Q: The target is a DUF3553 domain-containing protein from Alphaproteobacteria: MLYFELGDFVRHPERPDWGIGQVQSIVGLNVTVNFEHVGKQLINCAYVDLLAVSEKTMTPPISS

The starting antibody Fv is: VH: QVQLVQSGAEVKKPGSSVKVSCKASGYTFTTSSIHWVRQAPGQGLEWMGEVSTFWGAADYNQRFKGRVTITADESTSTAYMELSSLRSEDTAVYYCARSSGDLYGALDIWGQGTLVTVSS VL: DIVMTQTPLSLSVTPGQPASISCRSSQSVLHSNGNTYLHWYLQKPGQSPQLLIYEVSNRASGVPDRFSGSGSGTDFTLKISRVEAEDVGVYYCMQNLNFIYTFGQGTKLEIK

Modelled complex:
């Protein structure tokens, strides 16, 4: 059971240098996350427990 | 030339808030996270948190939870750090710095620092 | 949090002599992916910190080759082969393995 949804922000516990990523698709336990430093990665959440990022005030100049 | 330029020094009273700006130039703002690090007089460096300039999402040092807000505005290439409920122990120089995955998260460019003085 | 402990906290060096600064982490900063998330900074008097070494041993752009880093696991060393007057300041190690950035307490380098 995944504790996050589409659009949530997460970190990869084993890739500290990847930065913050956004969940972009969920198919079963296969989750695509777009990480700020390395782009889209397919994560098998049977083996990786993605970590939720704390909620913040965002400054959203980009609407894409 | 890559640089981060911060807003000027501030003198604040206990219980108030401060918002420090950090304007980036010379590179694509959304390619690097912006971090905030403070240094009390005569003391070492303390990490406060970071914001993803690509997503606008932030993560915080738990020590500052509830008092710090870190944001980014891509349209002006500017990051902000707001610290509320100020105390005298918050007197420090506040730095912004950028990180990138190519340097394993190291902070390669730092702003000049902003002195915030909290006095009664 | 991973605690970073530097030794010595202060050192005074004759120009032209070597210097060595130790940094110890309370737990390994070696990731299973083979990367070690350990970095070094110099803060010269009155200046912002500047990156010296990233990922243990890689010199940042513009850093002279008299600076070198080494170590593994929990024990790391920054070496300066010949100290110059411009090297004065406070040296910090930093780790970012667990998404919380932590710095050592700093090592002040002075010219004797």
């Amino acid at each position: 059971m995944l504790y996050f949804e589409l659009g949530d922000f997460v970190r990869h516990p084993e890739r500290p240098d990847w930065g913050i990523g956004q969940v972009q698709s969920i198919v079963g336990l296969n989750v695509t996350v777009n990480f700020e430093h390395v782009g889209k990665q397919l994560i098998n959440c049977a083996y990786v427990d993605l970590l939720a990022v704390s909620e913040k005030t965002m400054t959203p100049p980009i609407s894409s | 030339q890559v640089q981060l330029v911060q807003s000027g020094a501030e003198v604040k009273k206990p219980g108030s808030s401060v918002k420090v700006s950090c304007k980036a130039s010379g590179y694509t703002f959304t390619t690097s996270s912006i971090h905030w690090v403070r240094q009390a007089p005569g003391q070492g460096l303390e990490w406060m948190g970071e914001v993803s300039t690509f997503w606008g999402a932030a993560d915080y040092n738990q020590r500052f939870k509830g008092r710090v807000t870190i944001t980014a505005d891509e349209s002006t290439s500017t990051a902000y750090m707001e610290l509320s409920s100020l105390r005298s122990e918050d007197t420090a120089v506040y730095y912004c710095a950028r990180s990138s995955g190519d340097l394993y998260g190291a902070l390669d460019i730092w702003g000049q620092g902003t002195l915030v003085t909290v006095s009664s | 949090d991973i605690v970073m402990t530097q030794t010595p906290l202060s050192l005074s060096v004759t120009p032209g002599q070597p210097a060595s600064i130790s940094c110890r982490s309370s737990q390994s900063v070696l990731h299973s992916n083979g990367n070690t998330y350990l970095h070094w900074y110099l803060q010269k008097p009155g200046q912002s910190p500047q990156l010296l070494i990233y990922e243990v041993s890689n010199r940042a752009s513009g850093v002279p080759d008299r600076f070198s880093g080494s170590g593994s696991g929990t024990d790391f060393t920054l070496k300066i082969s010949r100290v110059e007057a411009e090297d004065v300041g406070v040296y910090y190690c930093m780790q970012n393995l667990n998404f919380i950035y932590t710095f050592g307490q700093g090592t002040k380098l002075e010219i004797k």

A: All structures and binding effects here are model predictions, and experiments might show something different.

Q: With each chain numbered sequentially, what does VH Trp55His do?

A: The CDR-H2 tryptophan rests against target Phe9, Ile20, Gln22 and Asn34, hydrogen bonding to the backbones of Ile20 and Asn34. Predicted binding is reduced, so the starting design remains the reference, the best so far. The mutant has no reliable pose, but histidine is probably too small to cover this patch.

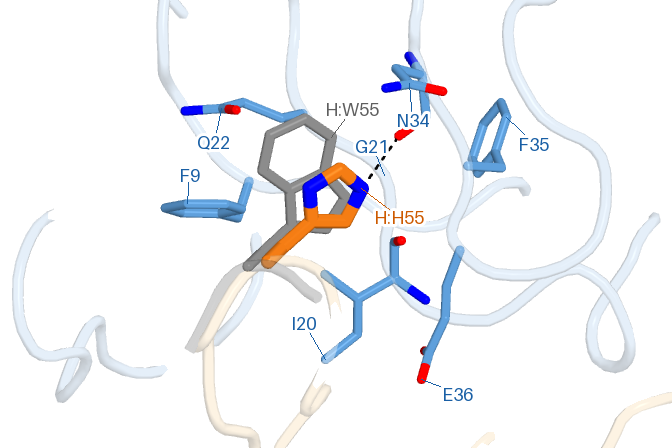
VH Trp55His, with the old side chain gray, the new one orange, and target residues, including Phe9, Ile20 and Asn34, blue. The close-ups each come from a single predicted structure, whose polar contacts are dashed; the text counts only contacts that most of the models share.

Q: What about VL Phe99Arg?

A: This CDR-L3 phenylalanine contacts target Arg11, His12, Pro13, Pro16 and Leu51. Arginine reduces predicted binding. Its placement is uncertain, though a positive charge likely suits neither the nonpolar contacts nor target Arg11.

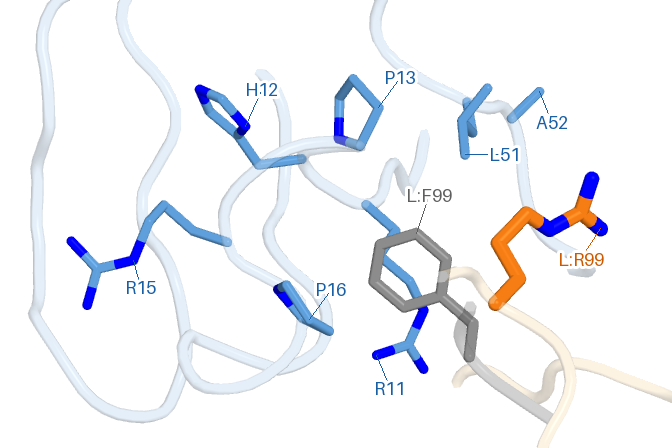
VL Phe99Arg with target Arg11, Pro13, Pro16 and Leu51.

Q: And VH Thr53His?

A: The threonine, in CDR-H2, only grazes target Glu36. Predicted binding is reduced. No dependable pose emerges, and so slight a contact does not explain the loss.

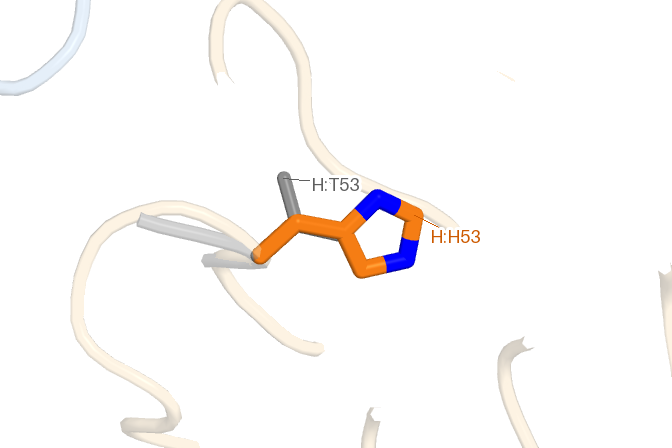
VH Thr53His, with no target residue close enough to draw.

Q: How does VL Asn33Tyr fare?

A: The CDR-L1 asparagine hydrogen bonds to the backbone of target Glu14. Predicted binding is essentially unchanged, and the reference stays. Tyrosine cannot be placed confidently, so why it is tolerated is unclear.

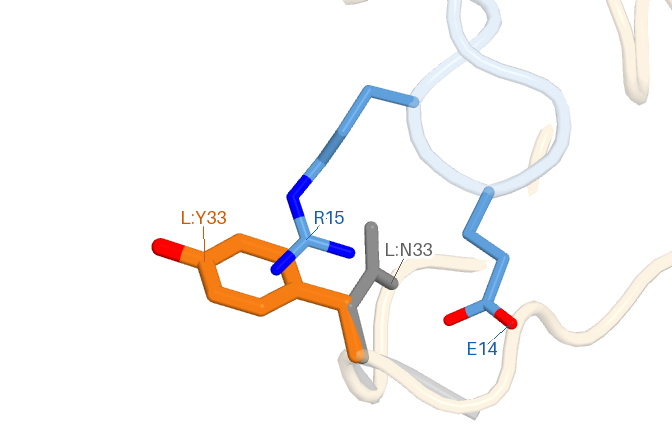
VL Asn33Tyr, laid onto the reference pose, with target Glu14 and Arg15.

Q: What happens with VH Trp55Val?

A: This replaces the ring system lying across target Phe9, Ile20, Gln22 and Asn34. The mutant has reduced predicted binding. Its pose is unresolved, but valine presumably lacks the reach, and its side chain cannot hydrogen bond.

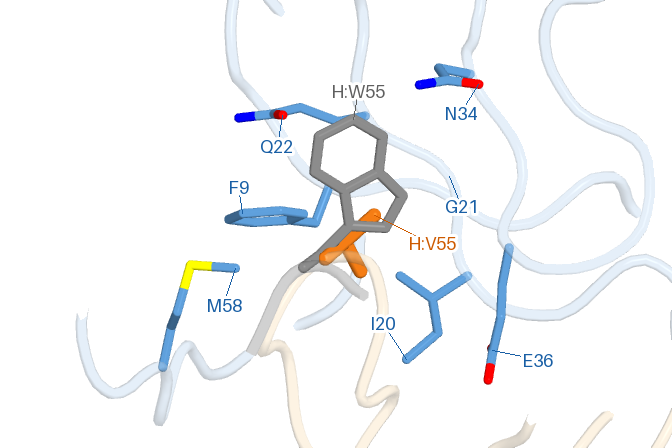
VH Trp55Val with target Phe9, Ile20, Gln22 and Asn34.

Q: What about VH Ala58Ile?

A: This CDR-H2 alanine lightly brushes target Val53 and Ser54. With isoleucine, predicted binding is reduced. The branched side chain may crowd the loop, though there is no trustworthy pose to confirm that.

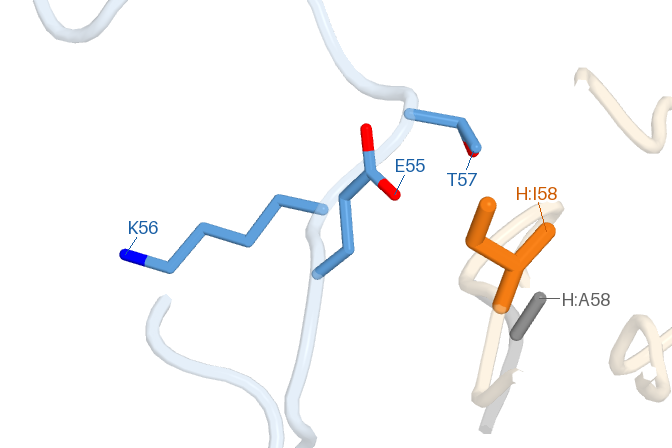
VH Ala58Ile with target Glu55, Lys56 and Thr57.

Q: And VH Gly56Asn?

A: The glycine, also in CDR-H2, scarcely reaches target Thr57. Predicted binding is improved, and this mutant becomes the reference. Asparagine makes no consistent target contact. The pose shifts, VH Ala57 leaves target Ile20, and hydrogen bonds disappear from VH Ser33 to target Glu36 and from VL His31 to the target Glu14 backbone. These contacts do not explain the gain; an altered loop shape might.

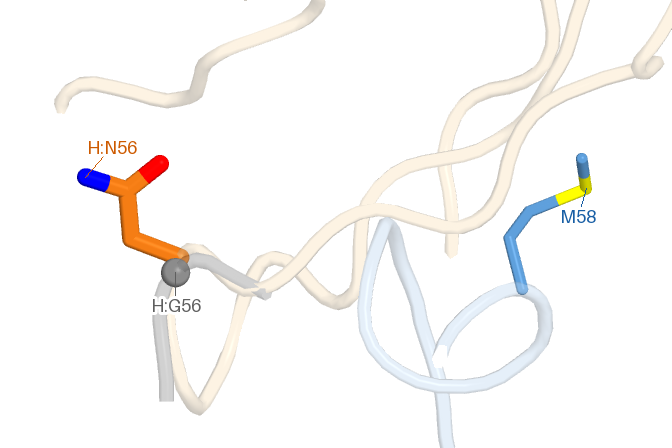
VH Gly56Asn with target Met58.

Q: What does VL Phe99Val do?

A: In the new reference, the phenylalanine lies against target Arg11, Pro13, Pro16 and Leu51. Predicted binding is greatly reduced. The model settles on no clear pose, but valine is probably too short to span that surface.

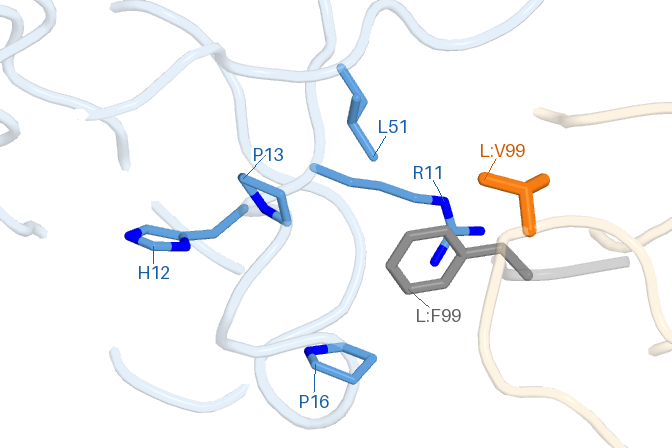
VL Phe99Val with target Arg11, Pro13, Pro16 and Leu51.

Q: How does VL His31Asn fare?

A: This CDR-L1 histidine now hydrogen bonds to the backbone of target Pro13 and contacts Glu14 and Pro16. The substitution improves predicted binding and is carried forward. Asparagine sits against target Glu14 in a shifted pose. A smaller polar residue may fit this target loop more comfortably.

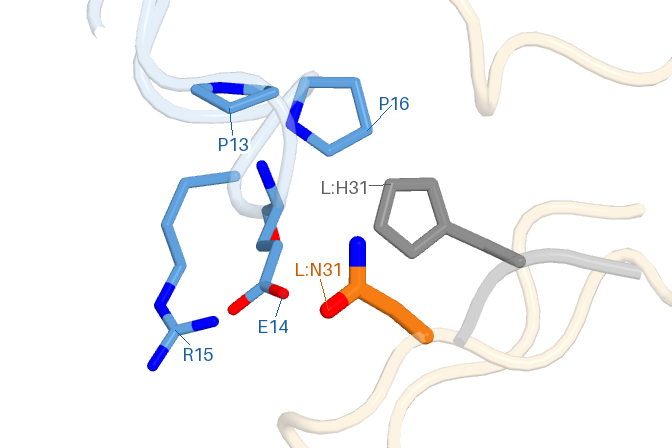
VL His31Asn with target Pro13, Glu14 and Pro16.

Q: What about VH Glu50Asn?

A: The CDR-H2 glutamate forms a salt bridge with target Arg11 but also lies near the negative charge of target Glu36. Predicted binding is sharply reduced. The pose is uncertain; losing the bridge likely costs much more than easing the repulsion returns.

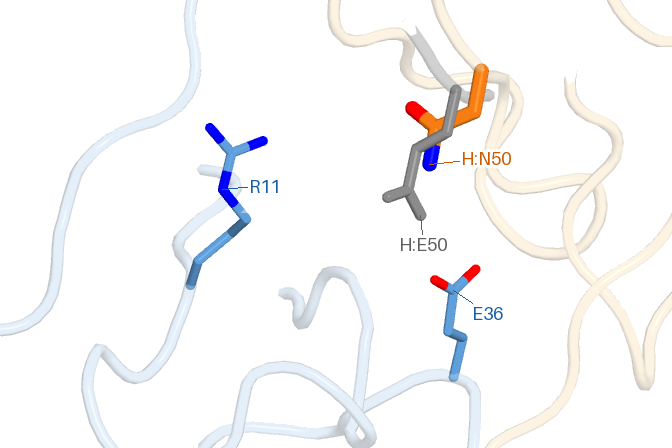
VH Glu50Asn with target Arg11 and Glu36.

Q: And VL Tyr37Leu?

A: The CDR-L1 tyrosine meets target Pro16 and Asp17, hydrogen bonding to the latter. Leucine reduces predicted binding. It only skims target Pro16, and the pose shifts: VH Asp59 hydrogen bonds to the target Ser54 backbone, while VL Ser32 and VL Asn98 reach target Glu14 and Leu51, respectively. These additions apparently cannot replace the ring and its hydroxyl.

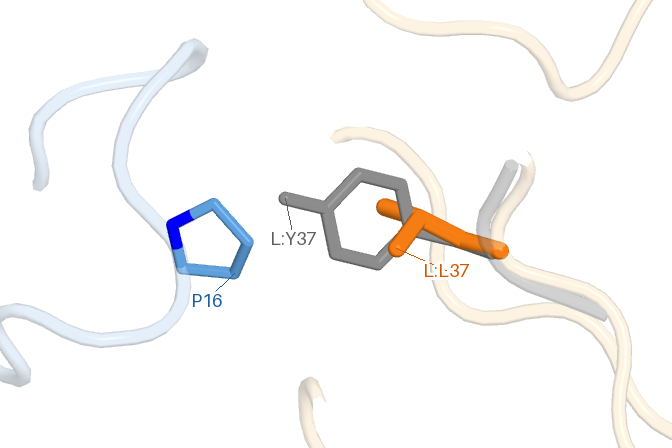
VL Tyr37Leu with target Pro16, the old binder laid onto the new pose.

Q: What happens with VH Ala57Leu?

A: This CDR-H2 alanine touches target Phe9. Predicted binding is improved, making this mutant the reference. Leucine reaches both target Phe9 and Ile20, while VH Ser52 loses contact with Ile20. Fuller coverage of this hydrophobic patch is the likely benefit.

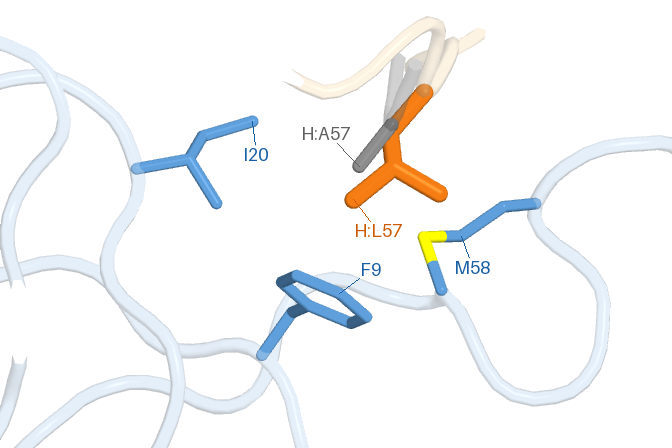
VH Ala57Leu with target Phe9, Ile20 and Met58.

Q: What does VL Phe99Leu do?

A: The phenylalanine still covers target Arg11, Pro13, Pro16 and Leu51. The result is greatly reduced predicted binding. Leucine keeps those contacts except Pro13, but the pose moves. VH Ser52 regains target Ile20, VL Asn31 switches its hydrogen bond from the target Pro13 backbone to that of Glu14, and VL Ser32 bonds to Glu14 as VL Asn33 lets go. The flat ring may hold VL in position better than an aliphatic group can.

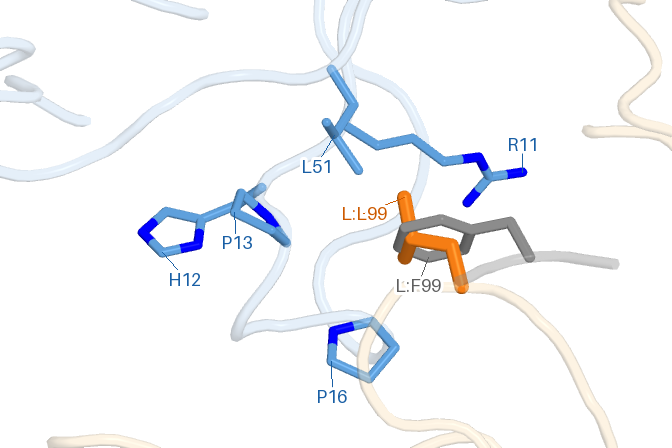
VL Phe99Leu with target Arg11, Pro13, Pro16 and Leu51.

Q: How does VH Asp59Val fare?

A: This CDR-H2 aspartate forms a salt bridge with target Arg11. Valine improves predicted binding and joins the reference. In a shifted pose, it only grazes target Arg11, Ile20 and Val53. Perhaps VH Glu50 already satisfies the arginine, leaving another acid costly to bury beside nonpolar residues.

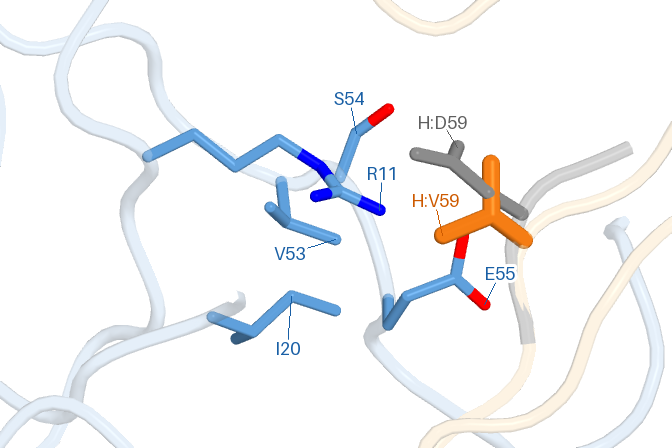
VH Asp59Val with target Arg11, Ile20 and Val53.

Q: What about VH Ser52Arg?

A: The CDR-H2 serine hydrogen bonds to target Glu36. Predicted binding is strongly reduced. Arginine contacts target Ile20 and forms a salt bridge with Glu36, but the pose shifts, separating VH Glu50 from target Arg11 and VL Phe99 from target Leu51. Its bulk seems to displace more valuable contacts.

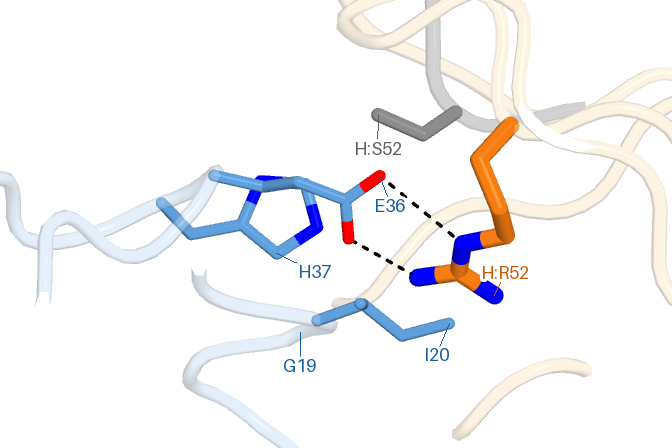
VH Ser52Arg with target Ile20, Glu36 and His37.

Q: And VH Trp55Ile?

A: The tryptophan now spans target Phe9, Ile20, Gln22, Asn34 and Glu36, and hydrogen bonds to the Ile20 backbone. Isoleucine greatly reduces predicted binding. Its pose is unreliable, but like histidine and valine, it probably cannot match tryptophan's combination of a broad surface and a hydrogen bond donor.

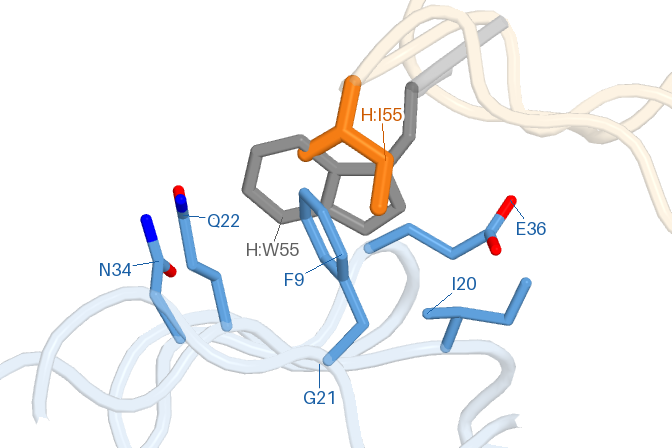
VH Trp55Ile with target Phe9, Ile20, Gln22, Asn34 and Glu36.

Q: Which design ranks best overall?

A: The one combining VH Gly56Asn, VH Ala57Leu, VH Asp59Val and VL His31Asn. Its predicted binding is greatly improved over the start, and its interface is confidently modelled. Its sequence is: VH: QVQLVQSGAEVKKPGSSVKVSCKASGYTFTTSSIHWVRQAPGQGLEWMGEVSTFWNLAVYNQRFKGRVTITADESTSTAYMELSSLRSEDTAVYYCARSSGDLYGALDIWGQGTLVTVSS VL: DIVMTQTPLSLSVTPGQPASISCRSSQSVLNSNGNTYLHWYLQKPGQSPQLLIYEVSNRASGVPDRFSGSGSGTDFTLKISRVEAEDVGVYYCMQNLNFIYTFGQGTKLEIK

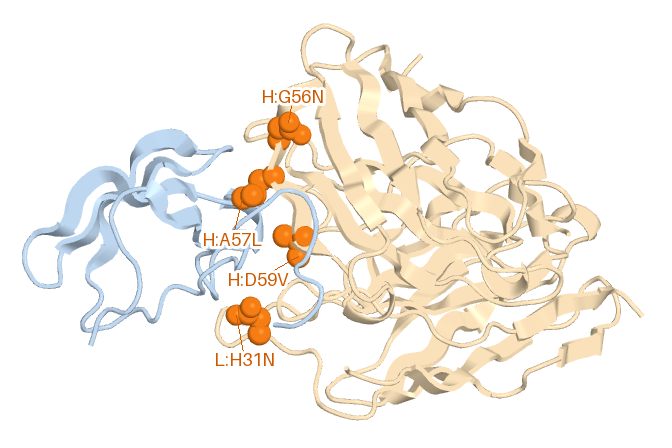
The final complex, target pale blue and binder pale orange, with side chains that differ from the start as orange spheres.

Q: What does this target want from a binder?

A: The predictions favor aromatic anchors: VH Trp55 on the target patch around Phe9, Ile20, Gln22 and Asn34, and VL Phe99 against target Arg11, Pro16 and Leu51. VH Leu57 extends the hydrophobic cover, and VL Tyr37 rests on target Pro16. Among polar contacts, they favor acidic VH Glu50 opposite target Arg11, small VH Ser52 bonding to target Glu36, and compact VL Asn31 beside target Pro13 and Glu14. They also prefer VH Asn56 and VH Val59, for less certain reasons.

They disfavor shrinking the aromatics, putting a positive charge at VL 99, neutralizing VH 50, and the bulkier residues tried at VH 52, 53 and 58. Salt bridges need individual judgment: predicted binding improves without the one from VH Asp59, yet is much reduced in the VH Arg52 mutant, which makes a new one.